Engineer: What surface does the binder cover? The target is a bacterial DUF2200 family protein: MDNTRVYRMTFASVYPHYMAKAEKKGRTKTEVDEIIFWLTGYDAEALQEHINKKTDFEQFFTQAPQINPNVEDIEDPLMQRVRYLDKLIDELAKGKSTKKILRR

The starting nanobody is: QVQLVETGGGLVQAGGSLRLSCAASGRTFENYAIAWFRQAPGTEREFVALIIFNIIPEYADSVKGRFVISRDNDKNMAYLQMNSLKSEDTAIYYCGAIRLRNVGDTVTPGQVAYWGQGTQVTVSS

Analyst: A mostly helical face and the neighboring N-terminus. Numbering runs sequentially along each chain, without antibody conventions. CDR2 lies against target M9, Y18, K21 and the helix bearing V82, R83 and D86, while CDR3 follows target T4 and R5. All structures and outcomes here are computed, not measured.

Engineer: Each candidate is built on the best design so far, the parent. How does the one with F53H, N54K and R101L compare?

Analyst: It falls short in predicted affinity. In the parent, CDR2's F53 packs against target V6, V82, R83 and D86, N54 hydrogen-bonds to D86, and CDR3's R101 pairs with target D76. The candidate has no reliable pose, so the cause is unclear.

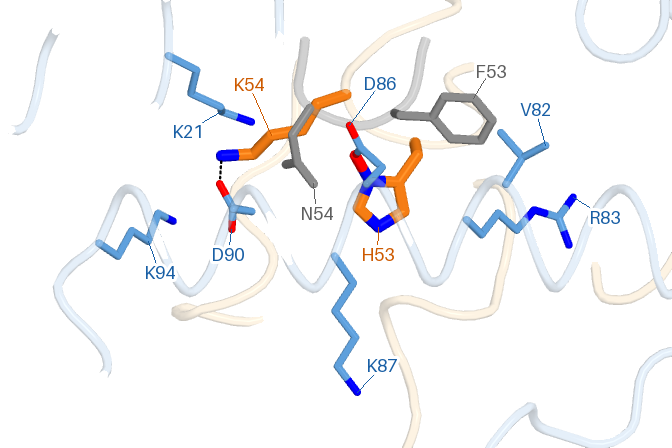
F53H and N54K near target V82, R83 and D86, with old side chains gray, new ones orange and target residues blue. These views use one predicted model apiece and draw its polar contacts as dashes; the description keeps to bonds found in a majority of the models.

Engineer: Do F53L, L100I and G104R gain affinity?

Analyst: No, predicted affinity is about unchanged, so the parent stays. The smaller L53 loses target V6 and V82, while CDR3's I100 trades R83 for V6, perhaps compensating. R104 keeps glycine's backbone bond to target R5.

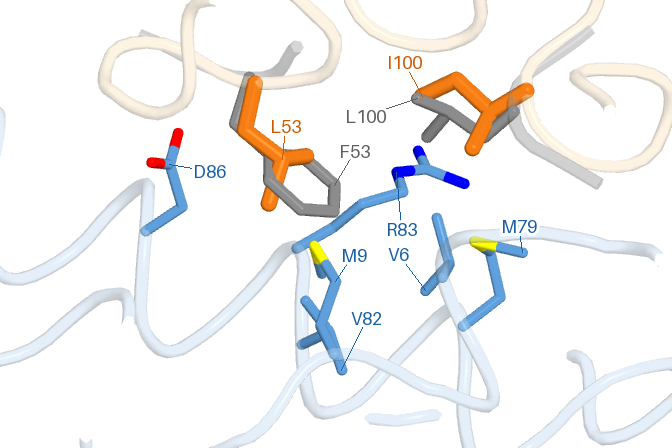
F53L and L100I beside target V6, M79, V82 and R83.

Engineer: Any binding benefit from E58D, R101N and N102E?

Analyst: Yes, a predicted benefit, and this becomes the parent. CDR2's shorter D58 keeps the salt bridge to target R5. N101 gives up arginine's contacts with target M1, T4 and D76 and, like E102, only grazes the surface. These contacts don't explain the gain.

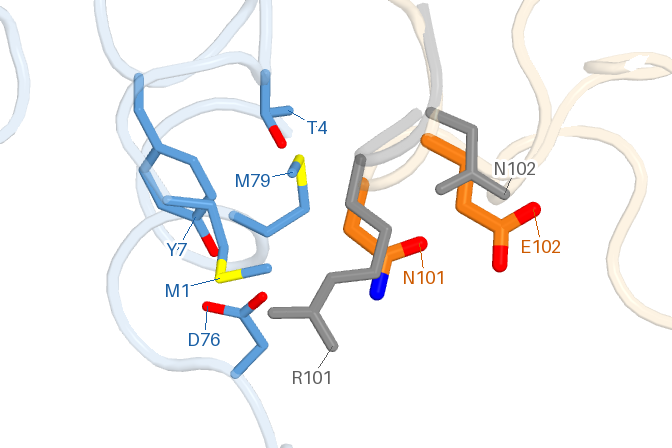
R101N and N102E near target M1, T4 and D76.

Engineer: Are F53L, N101F and V103I likely to hurt the interaction?

Analyst: Yes, they are predicted to hurt, and no dependable pose emerges. The parent's V103 packs against target R5 and bonds to it backbone to backbone. F53L was tolerated earlier in other company, so suspicion leans toward the bulkier CDR3 residues.

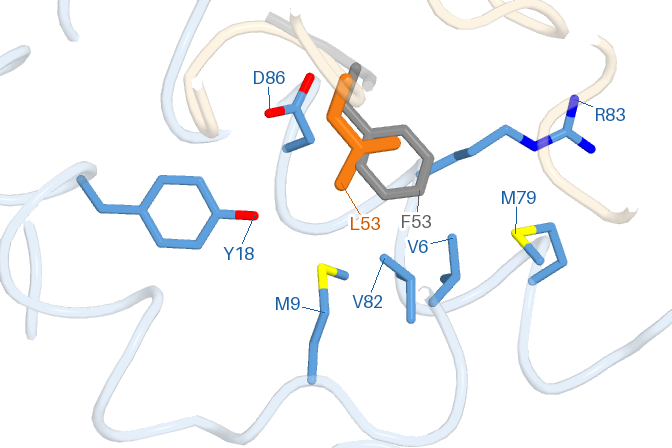
F53L beside target V6, V82, R83 and D86.

Engineer: Are I56G, E102N and V103R harmful or helpful?

Analyst: Very harmful, by prediction, with no trustworthy pose. Glycine removes the CDR2 side chain that covered target M9 and V14, and R103 would put a positive charge beside target R5. Either could matter; E102 was only brushing target T4.

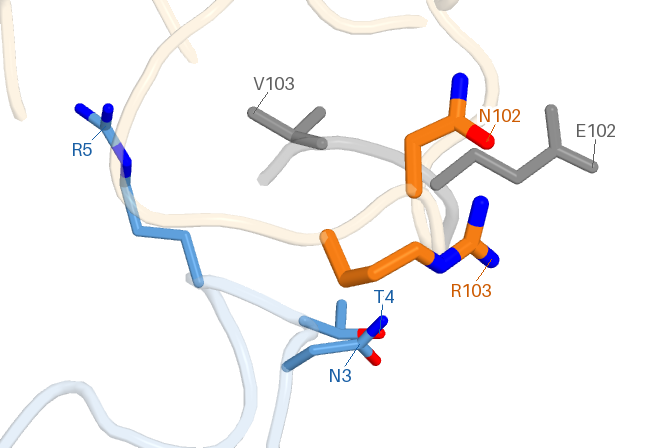
V103R and E102N, laid onto the parent's pose, near target N3, T4 and R5.

Engineer: Where do N54L, I55Q and L100F stand against the parent?

Analyst: They match it closely in the model, and aren't kept. L54 loses the side-chain hydrogen bond to target D86, but Q55 makes new bonds to that residue, possibly offsetting the loss. F100 adds packing against target R83.

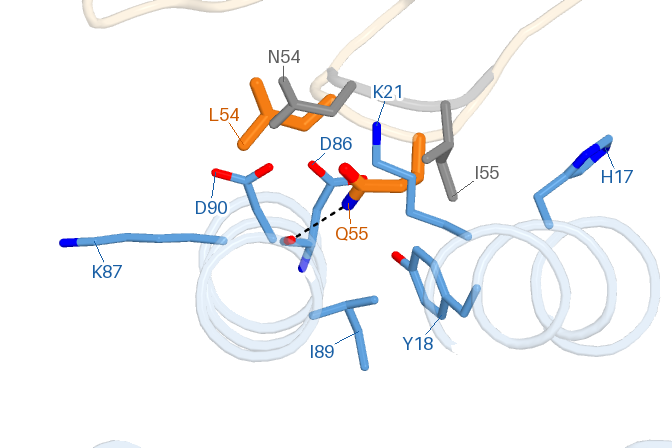
I55Q and N54L near target Y18, K21, D86 and D90.

Engineer: Does affinity rise with N54E, I55T and N101S?

Analyst: Yes, predicted affinity improves, and all are carried forward. T55 retains isoleucine's packing on target H17, Y18 and K21 and adds hydrogen bonds to K21 and D86, so a small hydroxyl side chain seems to suit this partly polar spot. S101's backbone bonds to target T4. E54 gains a backbone bond to K21, but sits near the like charges of D86 and D90.

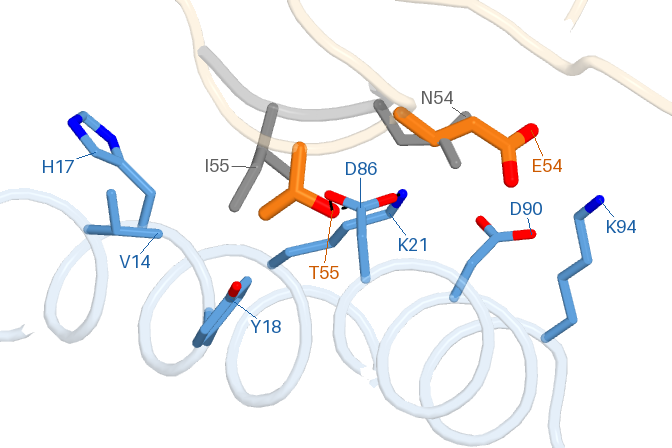
I55T and N54E among target H17, Y18, K21, D86 and D90.

Engineer: Is anything gained from F53E, E54W and D58F?

Analyst: Nothing; they are a large predicted liability, and the pose is unresolved. E53 would replace a well-packed ring with a negative charge near target D86, W54 adds bulk, and F58 cannot form the salt bridge with target R5.

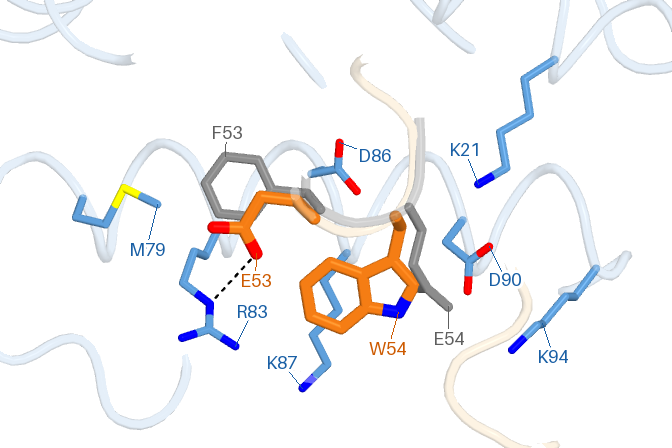
E54W and F53E near target M79, R83, D86 and D90.

Engineer: Would E54D, P57V and S101L weaken binding?

Analyst: Yes, severely, according to the prediction, which finds no settled pose. P57 rests on target H17, and its ring may brace CDR2. D54 retains the negative charge near target D86, and L101 replaces a small polar residue. No single culprit is isolated.

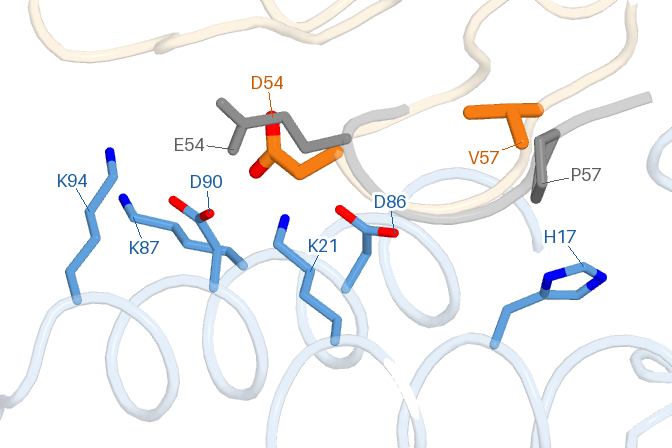
E54D and P57V near target H17, K21 and D86.

Engineer: Do E54N, S101N and G104L help or harm?

Analyst: They help, in the model, and form the new parent. Restoring N54 removes a negative charge beside target D86 and D90 and recovers the side-chain bond to D86. N101 keeps the backbone bond to target T4. L104 keeps the one to R5 and adds packing on N3. Binder L50 and D58 also settle against R5, though F53 leaves target V6.

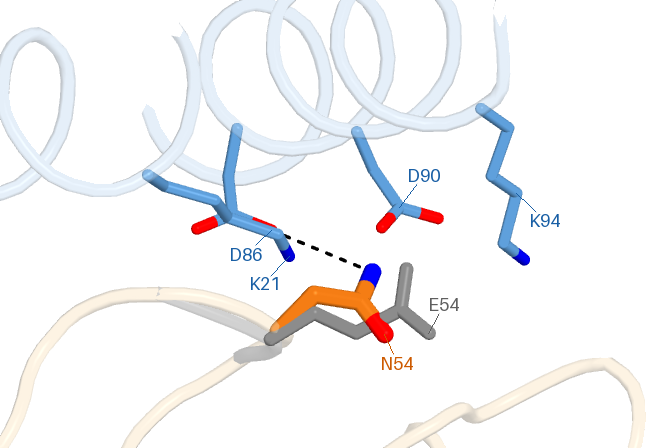
E54N beside target K21, D86 and D90.

Engineer: How do N54Q, D58E and L104G measure up?

Analyst: Their predicted affinity is below the parent's. Q54 makes the same contacts as asparagine. E58 retains the salt bridge but stops packing on target R5, as do binder L50 and I52, and G104 loses target N3. Looser packing around the N-terminus is a plausible cause.

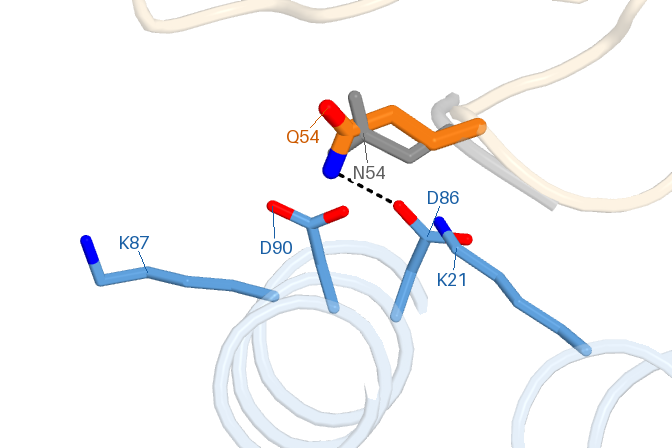
N54Q beside target K21, D86 and D90.

Engineer: Are T55G, D58E and N101S affinity-gaining substitutions?

Analyst: No, they sharply reduce predicted affinity. G55 keeps only a backbone bond to target D86, losing threonine's side-chain bonds and its packing on H17, Y18 and K21. E58 again loses packing on target R5, while S101 still bonds to T4. The missing threonine probably matters most, though it isn't changed alone.

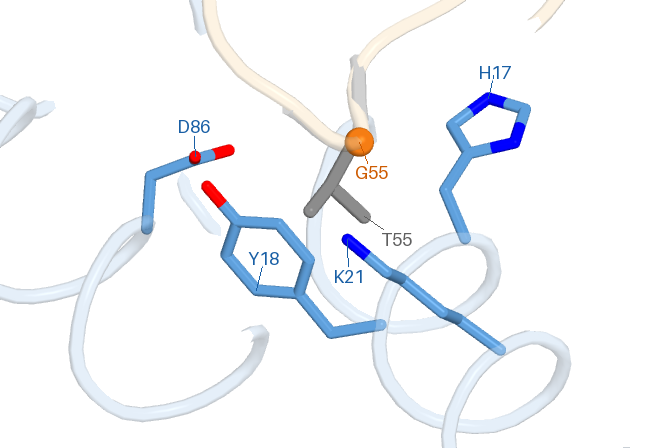
T55G near target H17, Y18, K21 and D86.

Engineer: Any benefit from L50Y, F53L and I56L?

Analyst: None; they are a predicted liability. In CDR2, Y50 swaps packing on target R5 for a hydrogen bond, L56 adds target H17, and L53 loses M79 and V82. Binder T55 also loses its bond to target K21. The added contacts apparently don't cover the losses.

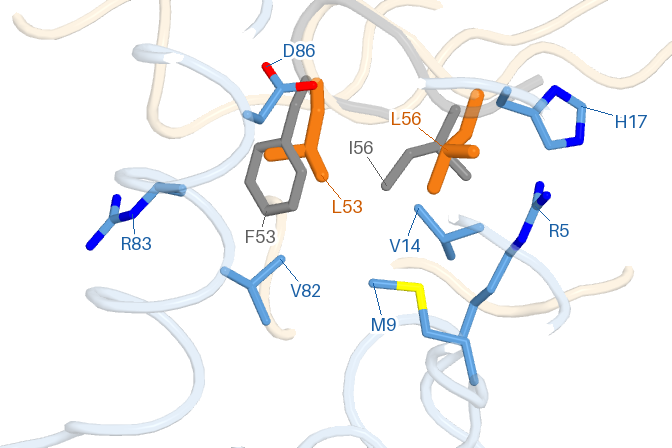
F53L and I56L near target M9, V14, H17, V82 and R83.

Engineer: Is the interaction likely to suffer with F53I, T55G and N101Q?

Analyst: Yes, it is predicted to suffer badly, leaving no credible pose. Shrinking binder positions 53 and 55 together may strip away much of CDR2's packing between the helices. Glutamine's effect near target T4 can't be separated out.

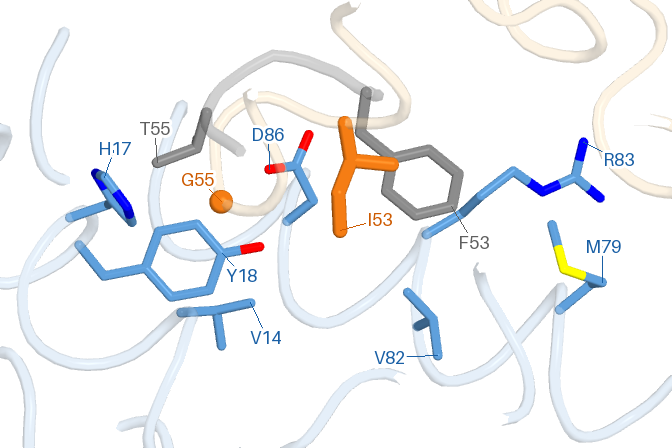
T55G and F53I near target H17, Y18, V82 and D86.

Engineer: Harmful or helpful: I56R, L100F and N101S?

Analyst: Very harmful, as modelled, and the binder sits differently. R56 finds no lasting contact where isoleucine covered target M9 and V14. F100 moves from target M79 to V6, Y18, V82 and D86, and S101 only skims the surface. F100 and S101 each appeared before without such a shift, which suggests the charge at 56 suits that nonpolar patch poorly.

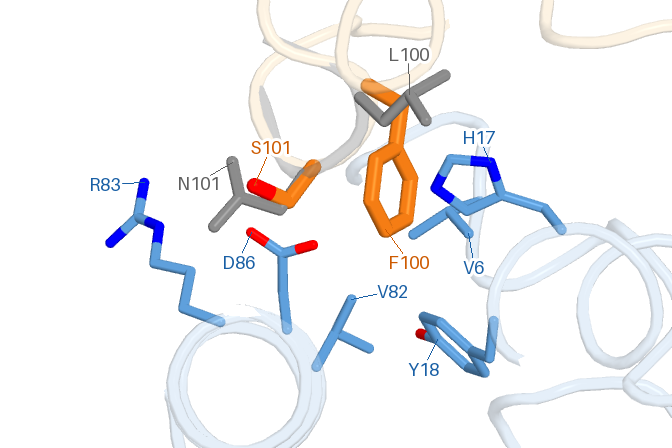
L100F and N101S near target V6, Y18, V82 and D86, with the parent laid onto the new pose.

Engineer: How does the candidate with T55Y, N101S and T106E compare?

Analyst: It falls short of the parent in predicted affinity. Y55 reaches target I89 and hydrogen-bonds to D90, but loses H17 and threonine's side-chain bonds to K21 and D86, so the ring may be too large. S101 keeps the bond to target T4, and CDR3's E106, like threonine, hardly meets R5.

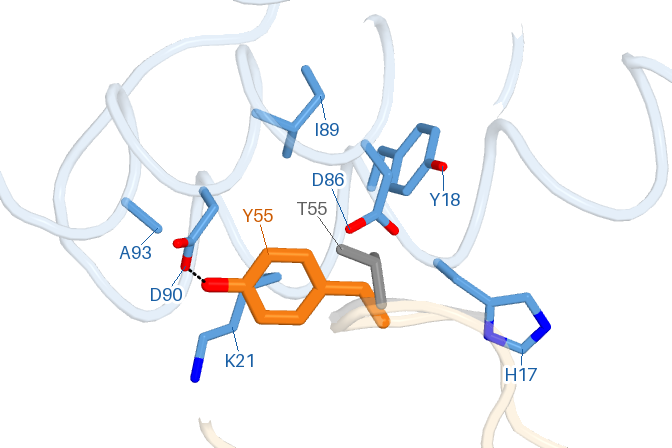
T55Y among target H17, K21, D86, I89 and D90.

Engineer: Which design is best overall?

Analyst: The current parent, which differs from the start by I55T, E58D, R101N, N102E and G104L. It is predicted to bind far better, with moderate confidence in the interface: QVQLVETGGGLVQAGGSLRLSCAASGRTFENYAIAWFRQAPGTEREFVALIIFNTIPDYADSVKGRFVISRDNDKNMAYLQMNSLKSEDTAIYYCGAIRLNEVLDTVTPGQVAYWGQGTQVTVSS

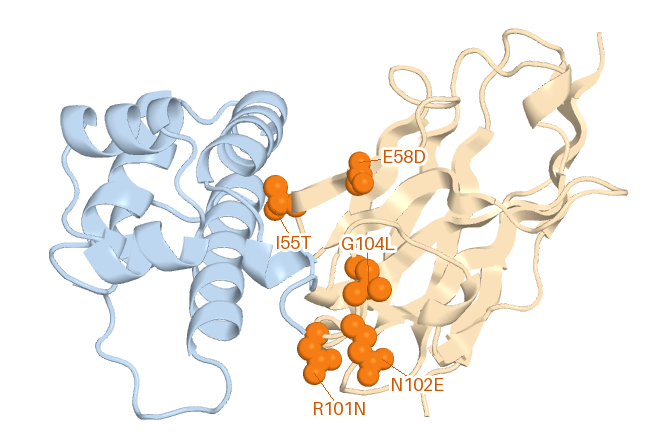
The final complex, with the target pale blue, the binder pale orange and side chains that differ from the start as orange spheres.

Engineer: What does this target want from a binder?

Analyst: Substitutions came in groups, so individual preferences are inferences. In CDR2, the predictions favor aromatic F53 against target M79, V82 and R83, neutral N54 and small, polar T55 bonding to K21 and D86, hydrophobic I56 over M9 and V14, and P57 against H17.

Around target R5, they favor a short acid at binder position 58, nonpolar packing from L50, I52 and V103, and backbone bonds from CDR3 positions 103 to 105. Binder L104 covers target N3, L100 covers M79, and 101 does best as asparagine or serine. Binder D105 pairs with target R8, and framework D72 and D74 with K94, though none of these acids was varied.

The predictions disfavor glycine at binder positions 55 and 56, charge at 53, 56 or 103, and large side chains at 55 or 101.